# A nanobody against the UPF0125 protein JI745_26035

The starting design was a 119-residue nanobody that lay along a strand and the neighbouring helices of its target, the UPF0125 protein JI745_26035 from Burkholderiales. All structures and outcomes here were computed, and none was tested by experiment.

Target sequence (possibly a single domain): MANAEPLAIELAYSPKPGKVERWALRLPAGSRVEDAILQSGVLTVHPELVLETLSVGVWGALRALDHPLRDRDRVEVYRPLKVDPKEARRLRYRSHRAKQAR

Starting nanobody: QVQLAETGGGLVQPGGARTLSCAASESLSSFQIMGWYRQAPGKPRELVAEITSDGSTKYGDSLKGRFTISRDNAANTVNLQMNNLAPEDTALYYCNALRKIEDWHYLYWGQGTQVTVSS

Predicted structure:
């Protein structure tokens, strides 16, 4: 911990059209997308967000919650929208398997 | 620059109690959320407790009601009371704080304080 430089991460969330909120985070080296979301407080500020159902991007590309972060990465949390139930279950399943494969 | 300083760590016997304190270099009222996290060797960092500016609290799932977070505005600290400590509570404990300025949220961390529970 003390020997690793922290990552400077930006997290962005648009709670409604025309408004974007941003988080400036410093996270330990080796942190993943899930860590940015869980440690940022975004789920507390926006209680409608549920981690396991989120669509998340890094620099505009969809990523799993276990995706490793690089210094100066930008994590984008997308608004929960109407989602095909099959697609929502598929995304949750992929995230769940990635954690178990650890 | 915001600075957070944790104190209160050290050795504790199983079943013991301990209070951690996090002193902030700025008024606690400037932070939307303050919290405590911990990281044991080989494990990911996990939420222990957080407290929002309106006084609402949230605790990590694994704590089984043994820990309490509170604010002390006179001392400008956020405190974590830990009871009935067990070896699995051994970890480096970190304070953090979230400040909102306009549409930006800034997250700050302390350096951590070690709590070691051993017989």
């Amino acid at each position: 911990m003390a020997n690793a430089e922290p990552l400077a991460i930006e997290l962005a969330y648009s709670p409604k059209p025309g408004k974007v909120e941003r988080w400036a985070l410093r996270l330990p080296a080796g942190s993943r997308v899930e860590d940015a979301i869980l440690q940022s407080g975004v789920l507390t500020v926006h209680p409608e967000l549920v981690l396991e159902t989120l669509s998340v991007g890094v620099w505009g590309a969809l990523r799993a919650l276990d995706h490793p972060l690089r210094d100066r990465d930008r994590v984008e949390v997308y608004r929960p929208l109407k989602v095909d139930p099959k697609e929502a279950r598929r995304l949750r399943y992929r995230s769940h398997r990635a954690k178990q494969a650890r | 620059q915001v600075q957070l300083a944790e104190t209160g760590g050290g050795l504790v016997q199983p079943g013991g109690a301990r209070t951690l304190s996090c002193a902030a270099s700025e008024s606690l009222s400037s932070f939307q959320i303050m919290g405590w996290y911990r990281q044991a060797p080989g494990k990911p960092r996990e939420l222990v407790a957080e407290i929002t500016s309106d006084g609402s609290t949230k605790y990590g799932d694994s704590l089984k009601g043994r820990f309490t977070i509170s604010r002390d505005n006179a001392a400008n600290t956020v405190n974590l009371q830990m009871n009935n400590l067990a070896p699995e509570d051994t970890a480096l404990y970190y304070c953090n704080a979230l400040r909102k300025i306009e549409d930006w949220h800034y997250l700050y961390w302390g350096q951590g304080t070690q709590v070691t529970v051993s017989s």

Residues are numbered sequentially along each chain, with no antibody numbering scheme. CDR3 ran beside the target strand from E21 to L27, with binder D103 and H105 making backbone hydrogen bonds to it and framework W109 bonding to the backbone of target R26. On the helical side, binder I33 and E50 met target T44, while framework Y37 and R45 leaned on target Q39. Each round changed the parent sequence, meaning the leading design at that point, and was judged against it.

## Round 1: R99L

Binder R99, in CDR3, had no lasting contact with the target. Replacing it with leucine left the design about level in the prediction, and the parent sequence was kept. Leucine found no partner either, although binder Q32 now rested against target V45. Neither side chain seemed to contribute much to the interface.

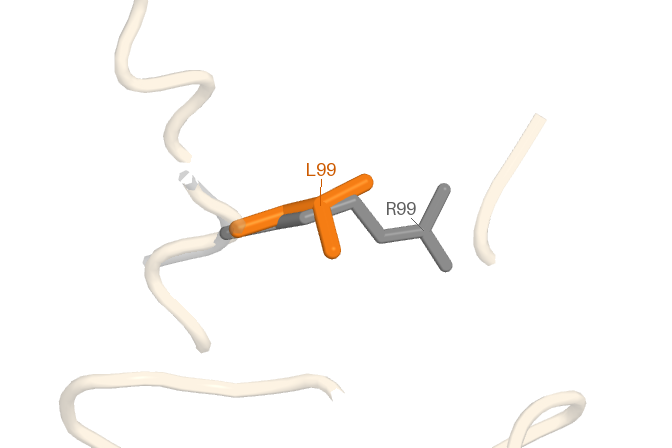
Close-up of R99L, with no target residue near enough to draw; in the close-ups the old side chain is gray, the new one orange and target residues blue. Dashes in these pictures mark polar contacts in a single prediction; only those that persist from model to model count as bonds in the text.

## Round 2: D103F

Binder D103 formed a salt bridge with target K19 and a backbone hydrogen bond with target R22. The phenylalanine variant came out behind in the prediction and was dropped. The backbone bond survived and the salt bridge did not, while nearby binder H105 rearranged its contacts. The likely cost was trading a charge that complemented the lysine for a ring that found nothing to lie against.

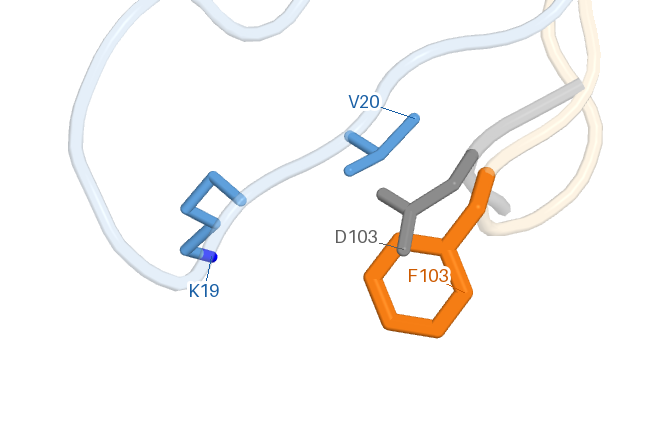
D103F beside target K19 and V20.

## Round 3: K100R

Binder K100 only grazed target E21. With arginine there, the design came out ahead in the prediction and became the parent sequence. R100 lay against target E21 and formed a salt bridge with it, and binder H105 now hydrogen-bonded to that glutamate too, giving up a bond to the backbone of target R22. Engaging E21 probably outweighed the arginine's closeness to the like charge of target K19.

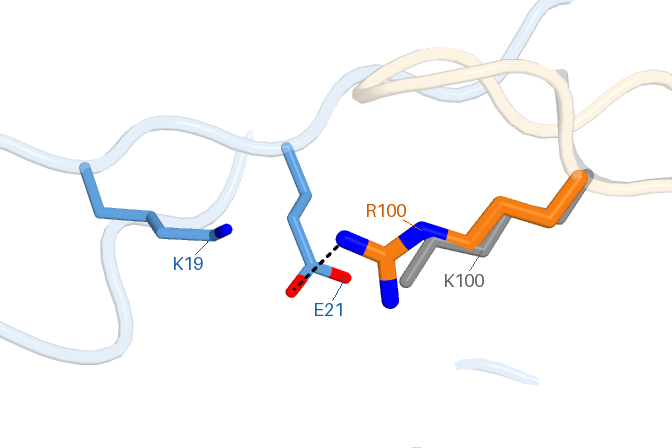
K100R with target K19 and E21.

## Round 4: Q32E

Binder Q32, in CDR1, made only glancing contact with target V45. The mutation to glutamate came out ahead in the prediction and was carried forward. E32 touched the valine just as lightly, and the salt bridge between binder D103 and target K19 dropped out of this model. The contacts do not explain the gain, and they suggest that this bridge was not indispensable.

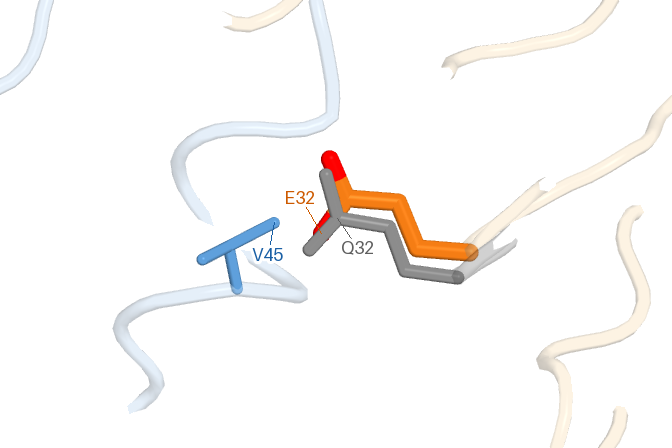
Q32E near target V45.

## Round 5: W104Y

Binder W104 spread its indole across target E10, R22, W23 and A24. Tyrosine put the design behind in the prediction, so tryptophan stayed. Y104 reached only target R22, and the return of the bridge from binder D103 to target K19 did not compensate. A single ring was probably too small to cover this face of the sheet.

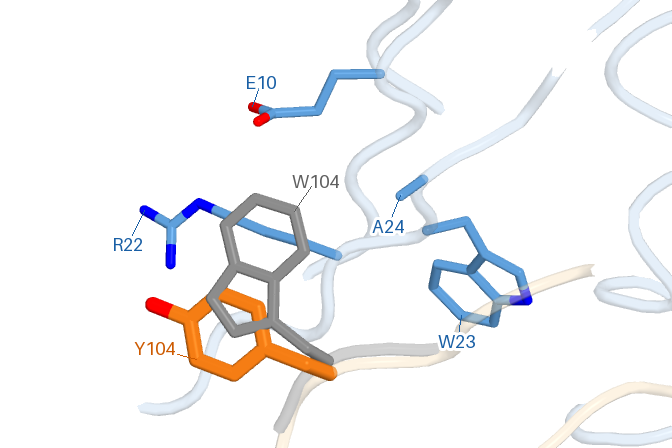
W104Y with target E10, R22, W23 and A24.

## Round 6: L107S

Binder L107 sat against target L25 and shared a backbone hydrogen bond with target A24. The serine variant came out ahead in the prediction and joined K100R and Q32E in the parent sequence. S107 kept both interactions. Binder R45 gained hydrogen bonds to target Q39 and the backbone of target R26, while binder W109 lost touch with Q39. The smaller side chain may have let the framework settle more favorably.

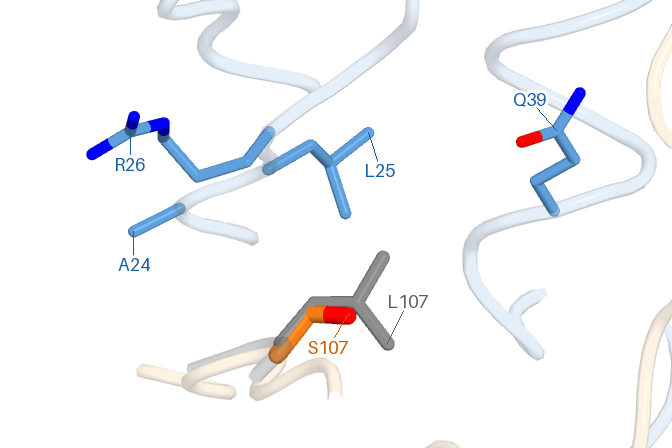
L107S with target A24, L25, R26 and Q39.

## Round 7: R100K

This mutation restored lysine where binder R100 bridged to target E21, close to target K19. The prediction placed the two designs about level, and arginine was retained. Lysine now made the same salt bridge, with the same like charge nearby. In this background, a positive charge reaching E21 apparently mattered more than which residue supplied it.

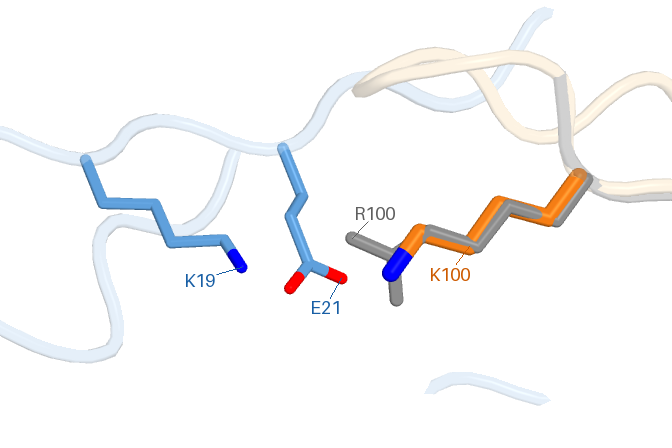
R100K with target K19 and E21.

## Round 8: W104Y

Tyrosine was tried again, now alongside S107, with binder W104 still covering target E10, R22, W23 and A24. It came out far behind in the prediction and was discarded. Again it held only target R22, and this time binder Y106 also lost contact with target A24. The broad indole may have been steadying its neighbours as well as burying surface.

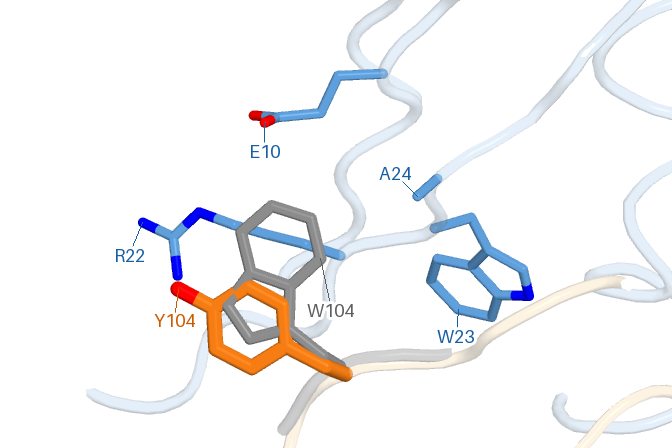
W104Y in the S107 background, with target E10, R22, W23 and A24.

## Round 9: H105V

Binder H105 hydrogen-bonded to target E21, paired its backbone with target R22 and A24, and nestled against target W23 and V45. With valine in its place, the design fell far behind in the prediction and was set aside. The complex could not be modelled reliably, so there were no new contacts to read. Plausibly, a short, branched, nonpolar side chain could not replace a ring serving both polar and hydrophobic neighbours.

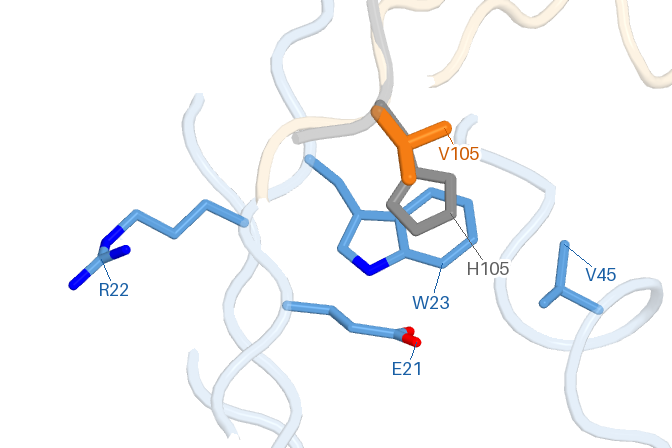
H105V with target E21, R22, W23 and V45.

## Round 10: H105A

Alanine cut binder H105 back to a methyl group, removing the ring that met target E21, W23 and V45. This variant came out far behind in the prediction, and histidine stayed. A105 kept the backbone pairing and still touched target W23, but lost E21 and V45. Binder R100 picked up the valine, while binder Y37, W104 and S107 each shed a contact. Backbone pairing alone appeared insufficient here.

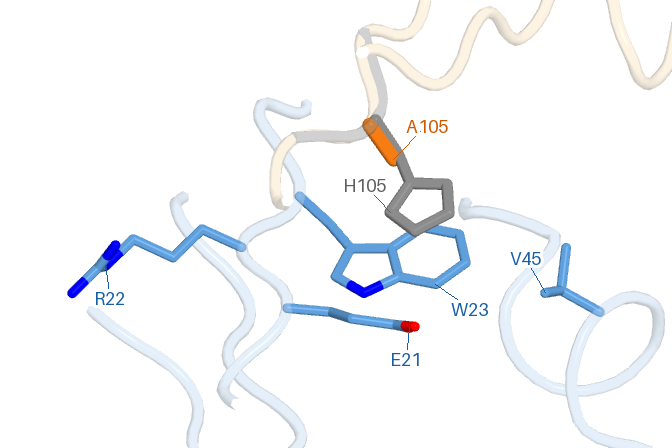
H105A with target E21, R22, W23 and V45.

## Round 11: L98F

Binder L98, near the start of CDR3, rested against target W23. Phenylalanine left the design far behind in the prediction and was not kept. No dependable arrangement of the complex emerged. Since both residues are hydrophobic, shape was the likelier problem, with the rigid ring perhaps too bulky for the space between the target's strand and helices.

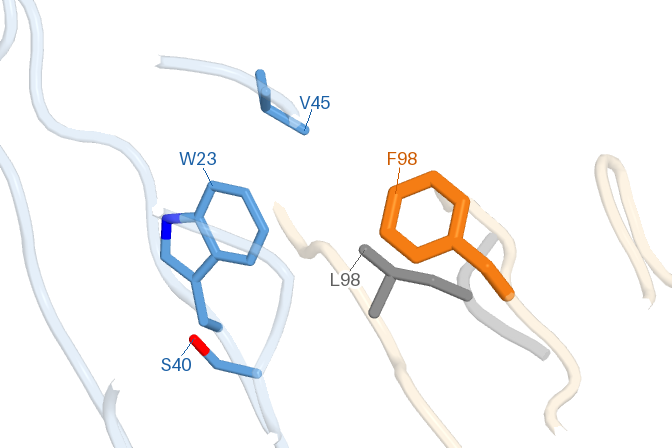
L98F with target W23, S40 and V45.

## Round 12: I33A

Binder I33, in CDR1, pressed against target T44. The prediction put the alanine variant far behind, leaving the parent sequence unchanged. A33 scarcely reached the threonine. Binder L98 gained contact with target G41, but binder Y37 lost its side-chain packing with target Q39, and binder R45 let go of target P28 and the R26 backbone. The isoleucine's bulk probably helped seat the whole framework face.

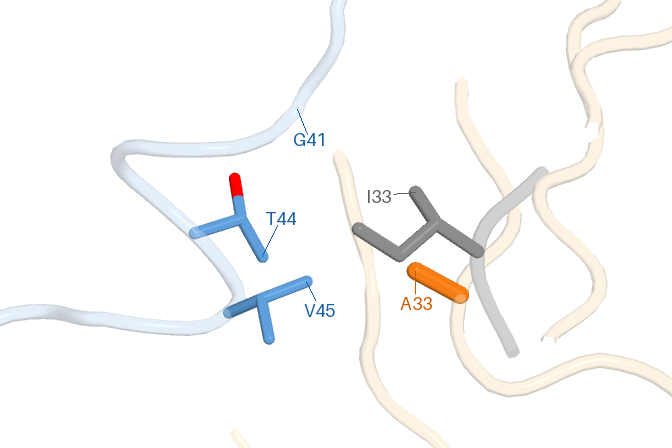
I33A with target G41, T44 and V45.

## Round 13: S107P

Binder S107 made a backbone hydrogen bond with target A24 and touched target L25. Proline came out far behind in the prediction and went no further. It still touched L25, but the bond to A24 disappeared, along with several target contacts of binder R45. Proline has no amide hydrogen and constrains the backbone, which likely broke the strand pairing that both leucine and serine had allowed.

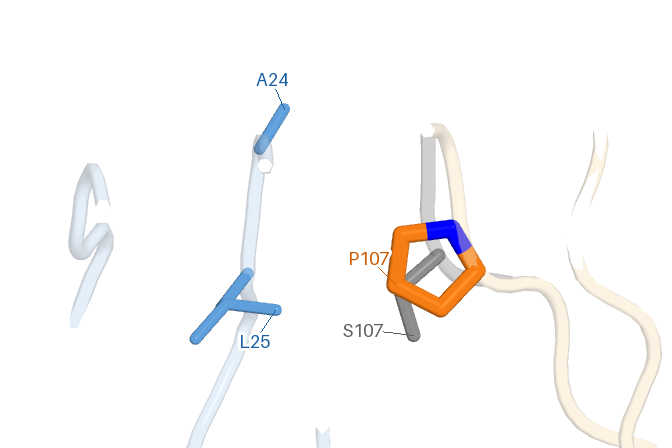
S107P with target A24 and L25.

## Round 14: H105W

Here a larger ring replaced binder H105, the residue lying among target E21, W23 and V45. The design finished far behind in the prediction, so the mutation was dropped. W105 touched all three, yet lost the hydrogen bond to E21 and the backbone bond to target A24. Binder Y37 shifted from target L38 and Q39 to T44, suggesting that the nanobody had been displaced. Taken with valine and alanine, this pointed to a site needing both histidine's size and its polarity.

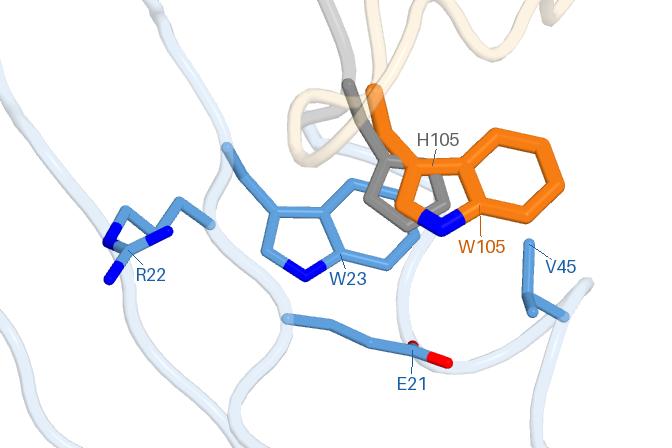
H105W with target E21, R22, W23 and V45.

## Round 15: L98G

Glycine removed the side chain with which binder L98 met target W23. It came out far behind in the prediction, and leucine remained. G98 had no persistent target contact, binder S107 lost target A24 and L25, and binder W109 lost its bond to target R26. An empty space and a more flexible backbone probably loosened this end of the pairing.

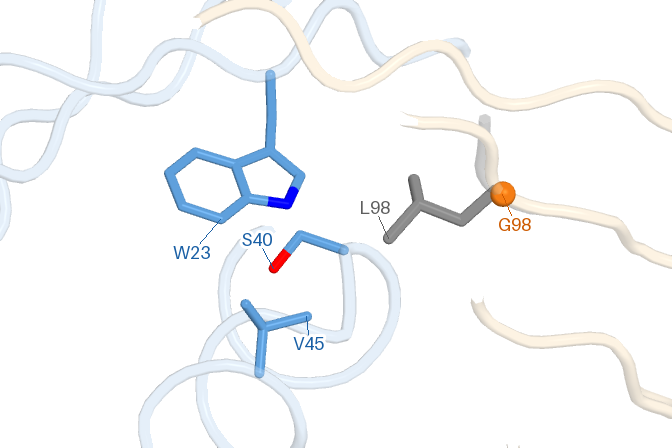
L98G with target W23, S40 and V45.

## Round 16: Y106R

Binder Y106 lay over target A24. Changing it to arginine sent the design far behind in the prediction, and the parent sequence stood. The variant could not be placed on the target with confidence, so the cause is uncertain. A flexible cation may be a poor cover for alanine, especially on a strand already carrying target R22 and R26.

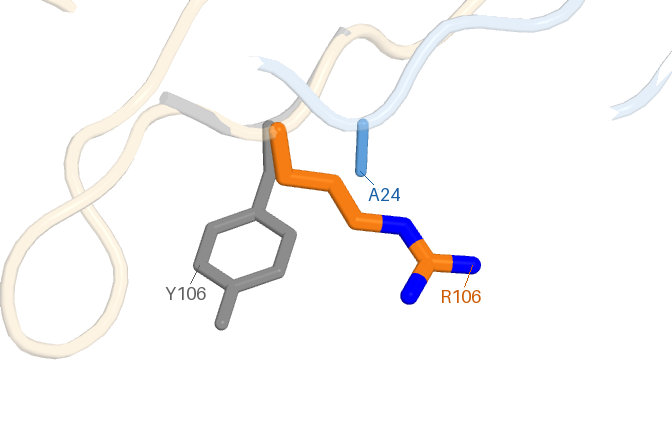
Y106R laid onto the parent's pose, with target A24.

## Round 17: R100L

Binder R100, salt-bridged to target E21 and near target K19, was changed to leucine. In the prediction this came out far behind, and it was not adopted. L100 made no lasting target contact, and binder H105 lost its own hydrogen bond to E21. Any relief from repulsion by K19 was apparently small beside the loss of the pairing that arginine or lysine could provide.

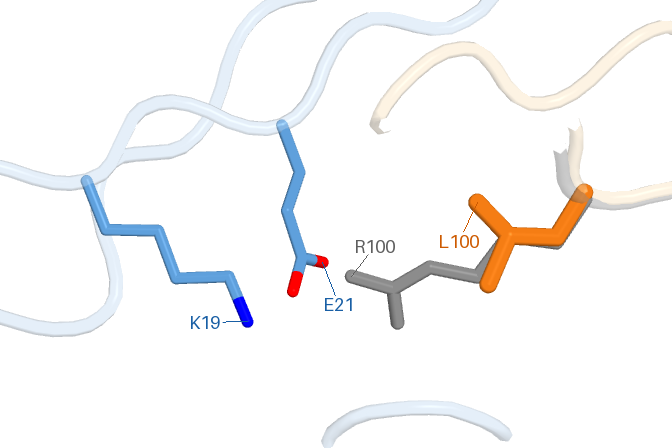
R100L with target K19 and E21.

## Round 18: L98R

Arginine took the place of binder L98 next to target W23. The variant ended far behind in the prediction, with no trustworthy pose, and was discarded. A long, charged side chain would probably be costly to bury here. With phenylalanine and glycine also behind, the site seemed to favor a medium-sized aliphatic residue.

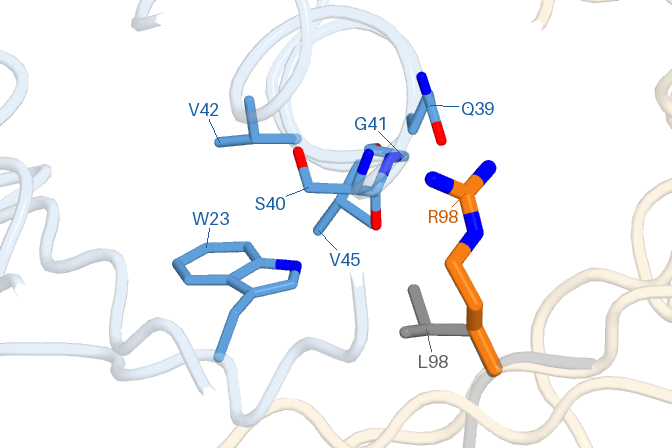
L98R laid onto the parent's pose, with target W23, Q39, S40, G41, V42 and V45.

## Round 19: W104L

Leucine replaced the binder W104 ring that spanned target E10, R22, W23 and A24. It came out far behind in the prediction, and tryptophan was kept. Like tyrosine, L104 reached only target R22; binder H105 also lost target V45, and binder S107 lost target L25. Hydrophobicity without the indole's breadth did not appear to be enough.

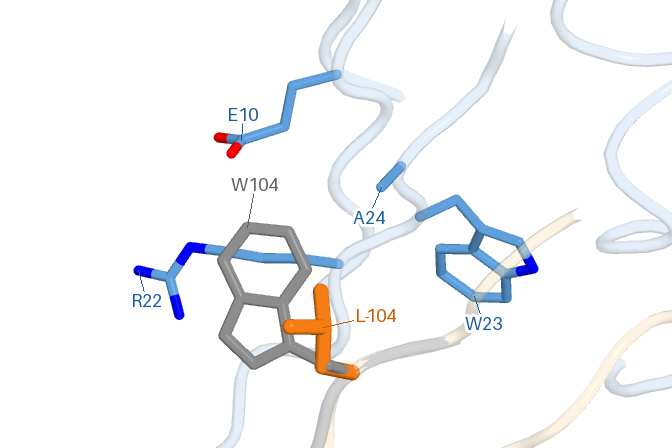
W104L with target E10, R22, W23 and A24.

## The resulting design

The best design was the one from round 6, carrying Q32E, K100R and L107S. It came out far ahead of the start in the prediction, with a confidently modelled interface that included the salt bridge from binder D103 to target K19.

Final nanobody: QVQLAETGGGLVQPGGARTLSCAASESLSSFEIMGWYRQAPGKPRELVAEITSDGSTKYGDSLKGRFTISRDNAANTVNLQMNNLAPEDTALYYCNALRRIEDWHYSYWGQGTQVTVSS

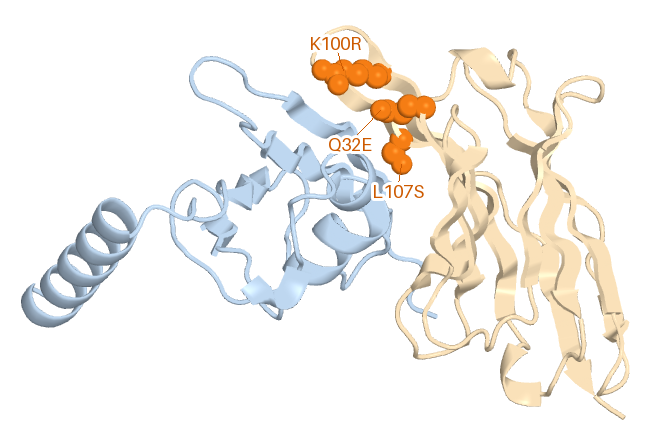
The whole final complex, with the target pale blue, the binder pale orange and the side chains that differ from the start as orange spheres.

## What this target wants from a binder

The predictions favor a CDR3 that pairs with the target strand at R22 and A24, through the backbone of binder positions 103, 105 and 107. Along it, they favor tryptophan at 104 to cover the sheet, histidine at 105 to bond with target E21 while meeting W23 and V45, and leucine at 98 against target W23. Tyrosine was preferred to arginine at binder 106, and serine to leucine at 107. A positive charge at binder 100 suited target E21, and aspartate at 103 suited target K19 better than phenylalanine did.

On the helical side, the predictions favor keeping the bulk of binder I33 against target T44. Binder Y37, R45, E50 and W109 also contacted the target but were never mutated, so their preferences remain untested. Glutamate at binder 32 helped for no evident reason, and position 99 tolerated leucine.

The modelled interface argues against shrinking binder 33 or 104, changing the size or character of 98 or 105, removing the charge at 100, adding one at 106, or interrupting the strand pairing with proline at 107.